# Side-Chain Fit Between a Minibinder and a DUF1934 Protein

The site on this DUF1934 domain-containing protein from Bacillaceae poses a problem of mixed chemistry. Its strands and loops display aromatic and aliphatic side chains among charged and polar ones, so a binder must cover nonpolar surface without stranding groups that need hydrogen bonds. All structures and binding effects described here are computed predictions rather than measurements.

Target sequence: MKTSGTPVKITLDIHINRDGHHEDFEFIVFGHYYKRNATSYYIYDEVWENGKTHTIVKYIDGKVPEIQILRTGTLNMRLFFKENEVMKGSYKTHIGTFKVETSTKDLEYDWDEQMKQGKMNINYHFFIEQIEVGTYQLQFTFKEEKGL

Starting 75-residue binder: DKLRERLREVFRKFIIAGRIKYMTVESDGYRFRIRFKNRSGDVKIIDIEAEDDEEAELVREFLEDLKDLFYYPAQ

This is the structural model for those sequences.
């Protein structure tokens, strides 16, 4: 059950606002989904010209749900999200580890176990070393890959 | 050390500059000239000088960290 969970198609739409400039990105990747206790895991890789990044997205259900986005490889970054909270994370580089922060405005998650489809939305302000980078909206769509 | 503090300062300037449209690097021996341009058209030029091979390698690794951060804007 470690690396062979349910195959899923993951669509990530990203909306960034910084200094009045808007950028939109869409990525489609293929990964795996599994659930263990109250935690849902989405695991995927991105291969770029200069390297590979392994991503784990966790949804931890509870009274105050938490989302974690953990990236390793070419990019080493750990982000944590709770609605209406500022959470500390890290960005690891060759010259040291920088403190990052996420100020989450909105956090939504739904997974339909019968339909094997889900959505995750995160709206947050992102800071590196207490300098505001911008406002991010992450919109994930998850869908089981049939016949694979 | 003195180079690491300089590179952290460069990183802060990089973050403050906002969304960088592109970055180019010119190097000659232990001297590095970093030119980056943000979406507003402002150009920043930063010169870094390493004292030996070890420092030059650290500069190169740092520049790779910056490229990775920029080419992953969703990250």
């Amino acid at each position: 059950m470690k690396t062979s969970g349910t195959p899923v198609k993951i669509t990530l739409d990203i909306h960034i606002n910084r200094d009045g400039h808007h950028e939109d990105f869409e990525f489609i990747v293929f990964g795996h989904y599994y659930k263990r206790n109250a935690t849902s895991y989405y695991i995927y890789d991105e291969v770029w010209e200069n390297g590979k990044t392994h991503t784990i997205v966790k949804y931890i259900d509870g009274k105050v749900p938490e989302i974690q986005i953990l990236r390793t490889g070419t990019l080493n970054m750990r982000l944590f999200f709770k609605e209406n909270e500022v959470m500390k994370g890290s960005y690891k580089t060759h010259i040291g580890t920088f403190k990052v922060e996420t100020s989450t405005k909105d956090l939504e998650y739904d997974w339909d176990e019968q339909m094997k489809q889900g959505k995750m939305n995160i709206n947050y302000h992102f800071f590196i070393e207490q300098i505001e980078v911008g406002t991010y909206q992450l919109q994930f769509t998850f869908k089981e890959e049939k016949g694979l | 050390d003195k180079l690491r503090e300089r590179l952290r300062e460069v990183f802060r300037k990089f973050i403050i500059a906002g969304r960088i449209k592109y970055m180019t690097v010119e190097s000659d021996g232990y001297r590095f000239r970093i030119r980056f341009k943000n979406r507003s058209g402002d150009v920043k030029i930063i010169d870094i000088e390493a004292e030996d091979d070890e420092e030059a390698e650290l500069v190169r690794e740092f520049l790779e960290d910056l490229k990775d951060l920029f080419y992953y804007p969703a990250q």

In the binder's first helix, Phe11 rests against target Tyr91, Phe98 and Ile128. In its second, Asp65 hydrogen-bonds to target His94, and Tyr72 lies against target Trp48. Each step changes the parent, meaning the best binder so far.

## The surface around target Tyr91 and His94

The first step, Phe11Tyr + Phe62Met + Asp65Gly, is predicted to destabilize the complex greatly. The variant cannot be placed reliably, so its contacts are unknown. It adds a hydroxyl to binder ring 11, replaces the ring touching target Ile95 and removes the carboxylate beside target His94; any of these could contribute.

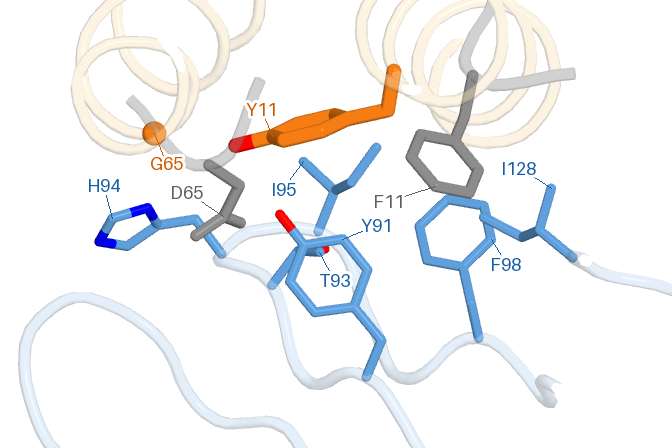
Phe11Tyr and Asp65Gly near target Tyr91, His94 and Phe98, with old side chains gray, new ones orange and target residues blue. Each close-up shows one of several predicted models, with close polar atoms joined by dashes; the discussion ignores those that don't recur across predictions.

Phe11Tyr + Ala17Asp is also predicted to weaken binding sharply, leaving the pose uncertain. Binder Ala17, in the first helix, has no lasting target contact to lose, but the new charge cannot be separated from the new hydroxyl as a cause.

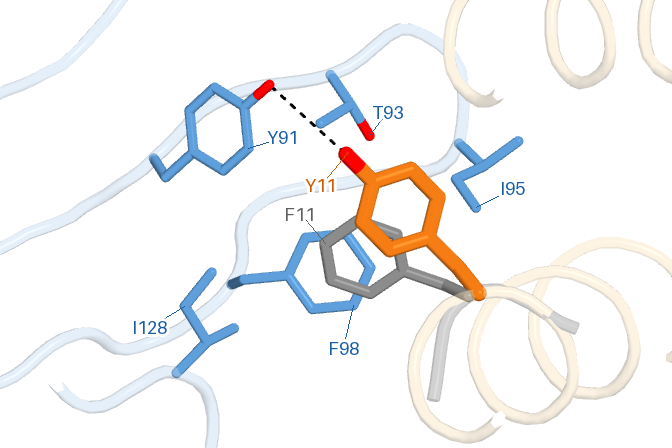
Phe11Tyr among target Tyr91, Phe98 and Ile128.

With Phe11Gln + Ile15Gln + Ala17Lys, the complex is predicted to be far less stable. No dependable arrangement emerges. Glutamine plausibly makes a poor substitute for the nonpolar groups that meet target Phe98 and Ile131 in the parent.

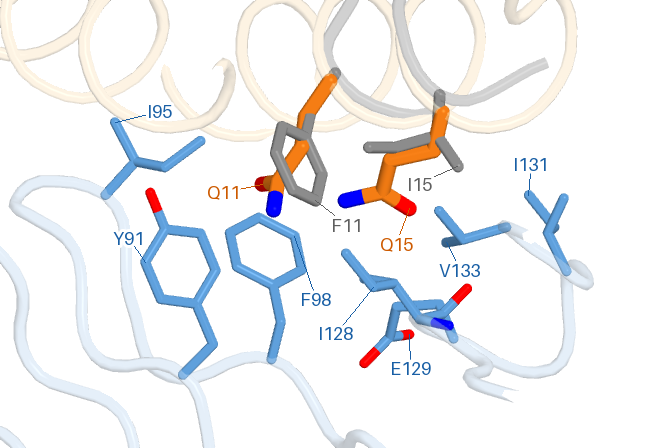
Phe11Gln and Ile15Gln, laid onto the parent's pose, near target Tyr91, Phe98 and Ile131.

Asp65Asn + Gln75Glu is predicted to weaken binding severely. It neutralizes the partner of target His94 and adds charge at the binder's loosely engaged C-terminus. Without a trustworthy pose, contacts cannot show which change matters.

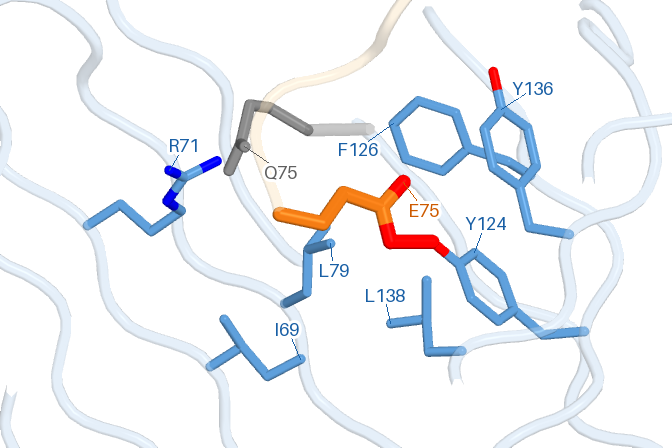
Gln75Glu near target Arg71, Phe126 and Leu138.

## The charged edge and the patch around target Phe98

Ile16Leu + Arg19Lys + Gln75Glu is predicted to destabilize the complex. Binder Leu16 adds contact with target Ile128, and Glu75 reaches target Leu138. However, loop residue Lys19 lacks the arginine's salt bridge to target Glu23, and the second helix loses packing against target Thr74 and Leu75. These losses may outweigh the gains.

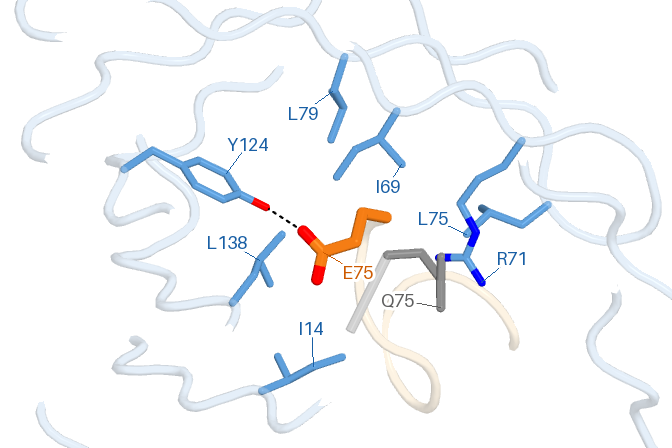
Gln75Glu beside target Ile14, Arg71 and Leu138.

Weaker binding is likewise predicted for Phe11Leu + Arg12Lys + Phe62Trp. Binder Trp62 spreads across target Thr93, Ile95 and Phe98, but Leu11 only grazes target Ile128, and Lys12 gives up target Ile131. A larger ring on the second helix apparently does not make up for packing lost from the first.

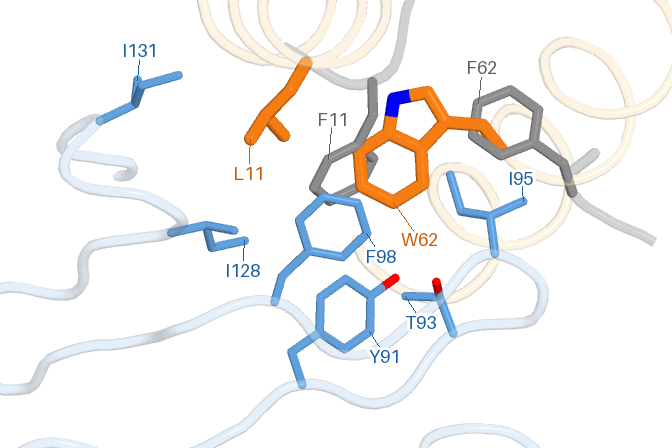
Phe11Leu and Phe62Trp with target Tyr91, Ile95 and Phe98.

## The second helix and the surroundings of target Trp48

Arg12Leu + Glu61Gly + Tyr72Phe is predicted to leave binding about the same. Binder Leu12 gains target Phe98 and Glu129, while Gly61 meets target His94 through a backbone hydrogen bond. Binder Phe72 stays against target Trp48 and Leu75 without the tyrosine's hydrogen bonds. The pose shifts and binder Arg19 loses its salt bridge, so gains and losses may cancel. The parent is retained.

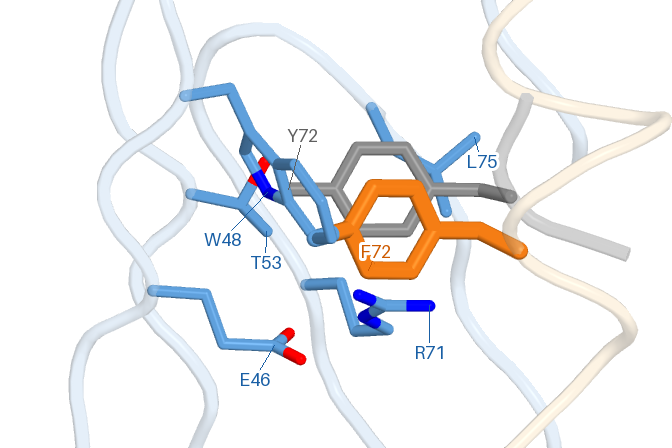
Tyr72Phe beside target Trp48, Thr53 and Leu75.

The combination Arg19Ile + Glu61Gln + Tyr72Leu is predicted to weaken binding. Binder Gln61 still touches target His94, but Ile19 cannot pair with target Glu23, Leu72 scarcely reaches target Trp48, and binder Pro73 leaves target Phe25. A flat ring probably covers the tryptophan better than a branched chain does.

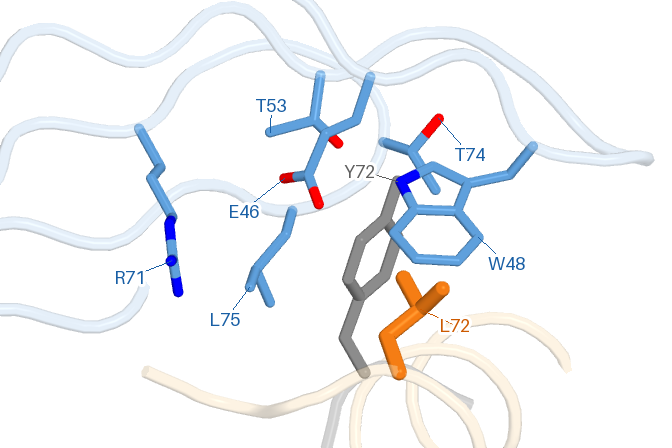
Tyr72Leu beside target Glu46, Trp48 and Leu75.

Arg12Leu + Glu61Gly + Ala74Tyr is predicted to stabilize the complex, and the variant becomes the parent. Where binder Ala74 touches only target Ile14, tyrosine also reaches target Leu12, Phe27, Arg71 and Leu138 and hydrogen-bonds to target Glu46. Binder Leu12 and Gly61 again engage target Phe98 and His94, respectively. Their earlier appearance in a neutral step points toward the tyrosine, although no variant isolates it.

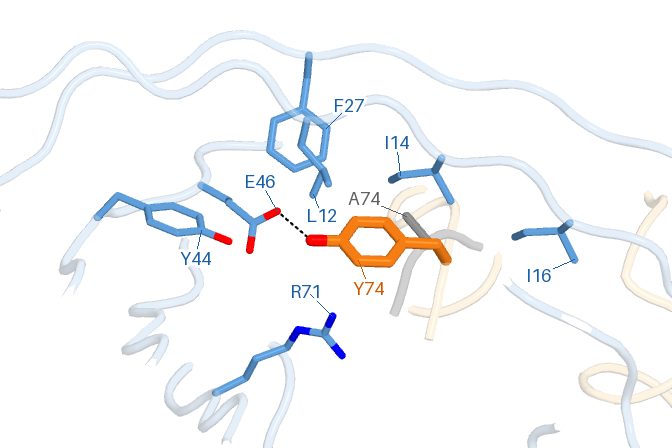
Ala74Tyr among target Ile14, Phe27, Glu46 and Arg71.

Next, Asp68Ser + Leu69Phe is predicted to strengthen binding, and both changes are carried forward. Binder Ser68 keeps a hydrogen bond to target Asn50 and adds one to the backbone of target Thr74. Binder Phe69 settles against target Tyr91 and Ile128, whereas leucine only brushes the former. A compact hydrogen-bond donor and a broader nonpolar surface may both help.

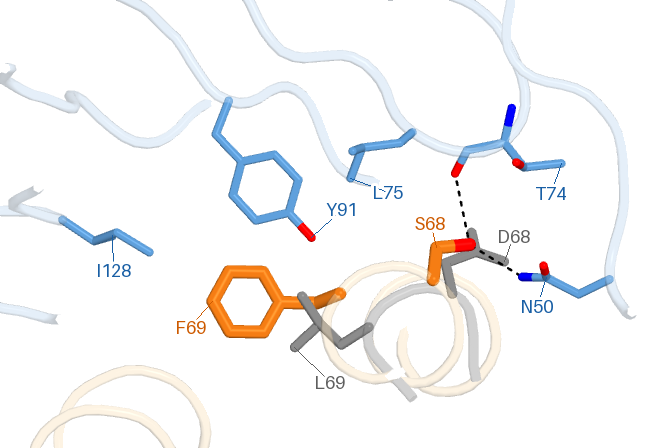
Asp68Ser and Leu69Phe with target Asn50, Thr74, Tyr91 and Ile128.

## The rim near target Ile131 and Arg18

Ile16Met + Gly61Met has essentially no predicted effect on stability and is not kept. Binder Met16 touches target Ile131 as isoleucine does, and Met61 trades the backbone hydrogen bond to target His94 for packing. Both positions seem tolerant.

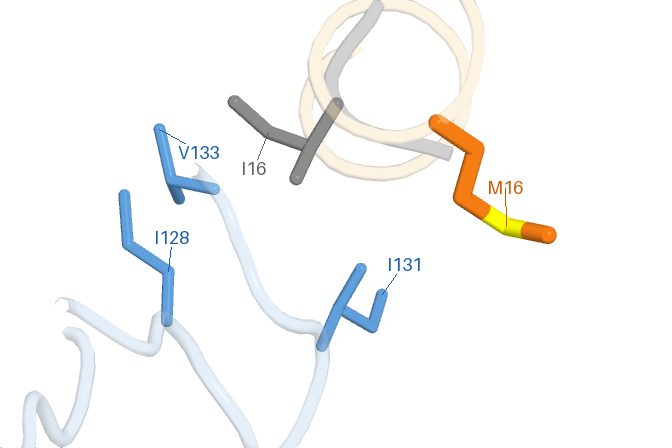
Ile16Met near target Ile128, Ile131 and Val133.

For Ala17Lys + Lys21Arg + Ser40Lys, predicted binding is about unchanged, and the parent stays. Binder Lys17 reaches target Ile131 more fully than alanine, but strand residue Arg21 loses the salt bridge to target Glu23, perhaps offsetting that gain. Binder loop position 40 makes no persistent contact in either form.

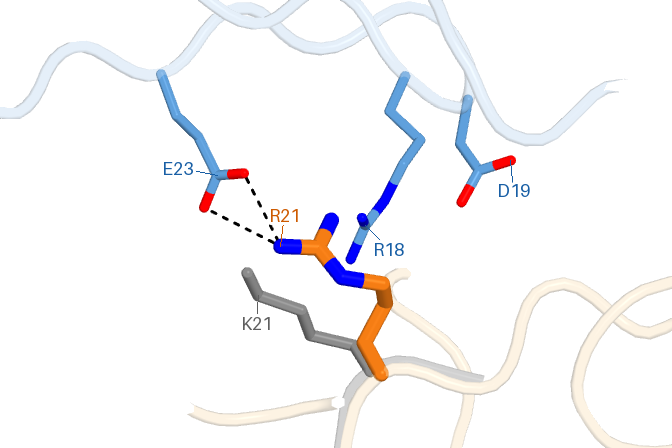
Lys21Arg near target Arg18, Asp19 and Glu23.

Arg19Ala + Phe69Met + Gln75Asn is predicted to leave stability much as it is and is set aside. Binder Ala19 forfeits a salt bridge to target Asp19, Met69 keeps target Tyr91 but not Ile128, and Asn75 lies against target Met77 and Phe126. A new backbone hydrogen bond from binder Ile16 to target Arg18 may compensate, though the contacts do not fully explain the tie.

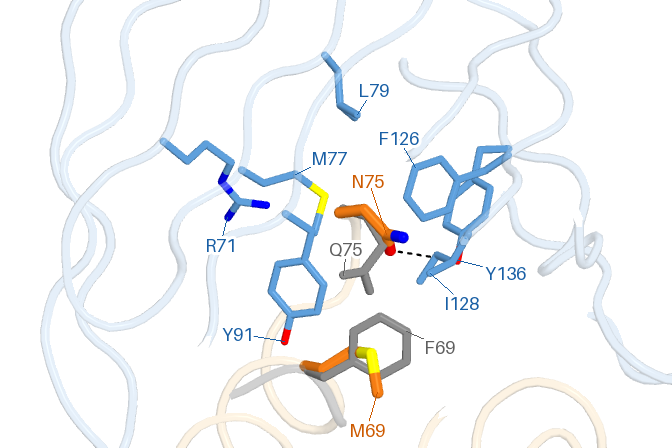
Gln75Asn and Phe69Met with target Met77, Tyr91, Phe126 and Ile128.

## The aromatic patches at target Phe98 and Trp48

Arg8Leu + Leu12Ala + Tyr72Phe is predicted to destabilize the complex greatly. Binder Leu8 still touches target Phe98 but loses the salt bridge to target Glu129, and Ala12 reaches neither residue. Binder Phe72 keeps its packing while losing hydrogen bonds. Since that change is tolerated in an earlier step, the first-helix losses are the likelier cause.

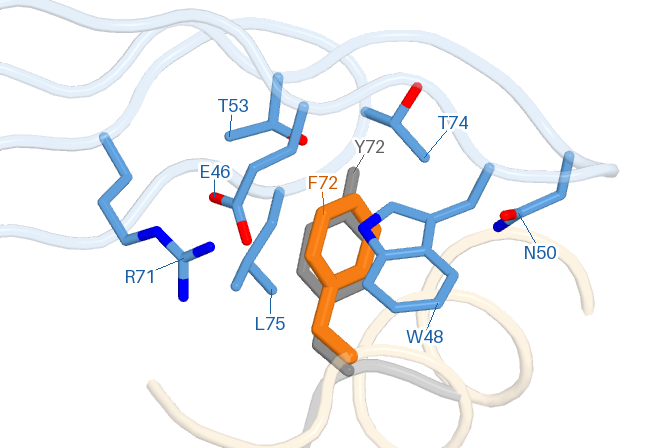
Tyr72Phe among target Trp48, Thr53, Thr74 and Leu75.

Phe11Tyr + Leu12Pro + Lys21Arg is predicted to weaken binding. Here binder Tyr11 can be placed, hydrogen-bonding to target Tyr91 but leaving target Ile128. Binder Pro12 loses target Phe98 and Glu129 and, lacking an amide hydrogen, may disturb the helix. Binder Arg21 again misses target Glu23, so the cost cannot be assigned to one change.

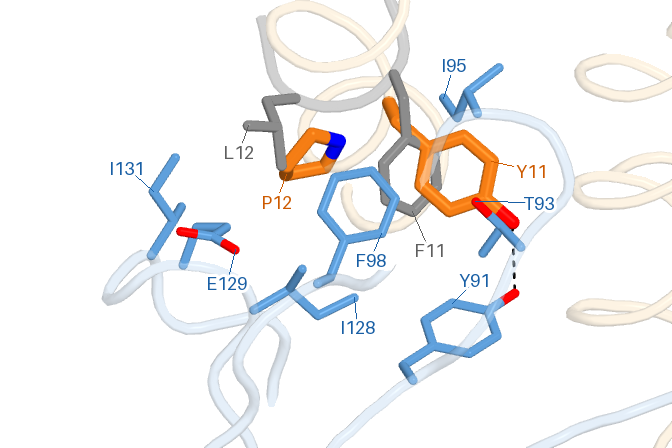
Phe11Tyr and Leu12Pro near target Tyr91, Phe98, Ile128 and Glu129.

Ala17Lys + Tyr72Phe + Pro73Gln is predicted to strengthen binding, and all three changes are kept. Binder Lys17 leans on target Ile131, and Phe72 preserves the ring's packing around target Trp48. Binder Gln73 exchanges proline's nonpolar contacts for a backbone hydrogen bond to target Tyr136. Nearby, binder Ser68 gains target Trp48 and Leu75, while Tyr74 leaves target Leu12 and Ile14. Removing proline may let the helix end resettle, although its effect is not tested alone.

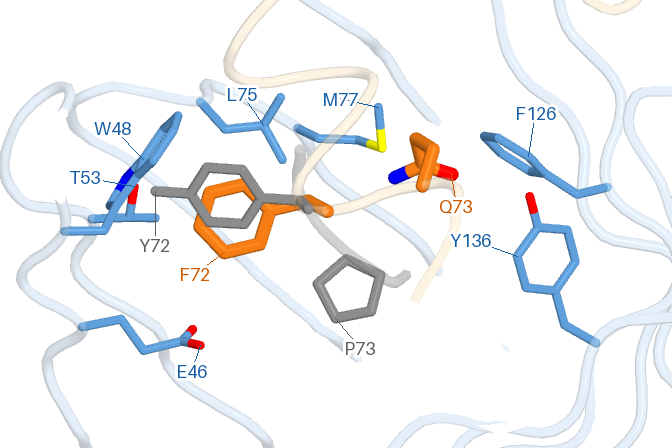
Tyr72Phe and Pro73Gln with target Trp48, Leu75 and Tyr136.

## What the target asks of a binder

This last variant is the best overall and is predicted to bind far more strongly than the start, with a confidently modelled interface. It carries Arg12Leu + Ala17Lys + Glu61Gly + Asp68Ser + Leu69Phe + Tyr72Phe + Pro73Gln + Ala74Tyr.

Final sequence: DKLRERLREVFLKFIIKGRIKYMTVESDGYRFRIRFKNRSGDVKIIDIEAEDDEEAELVRGFLEDLKSFFYFQYQ

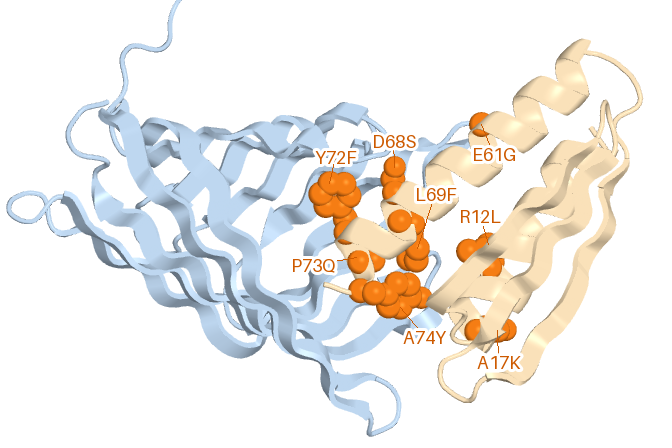
The final complex, with the target pale blue, the binder pale orange and side chains that differ from the start as orange spheres.

The predictions favor nonpolar cover for target Tyr91, Phe98 and Ile128, supplied by binder Phe11, Leu12 and Phe69. Around it they favor matched polar groups: binder Arg8 for target Glu129, Asp65 for target His94, and Ser68 for the backbone of target Thr74. Against target Trp48, binder position 72 does best with an aromatic ring, whose hydroxyl appears dispensable. Binder Gln73 and Tyr74 belong to favored combinations, although the tyrosine ends up against target Arg18, so its first contacts seem inessential.

Binder positions 16 and 61 appear more permissive. The predictions argue against replacing binder Phe11 or Asp65, putting alanine or proline at 12, removing the charge at 8, or using leucine at 72. Each of these cautions is inferred from changes made in combination.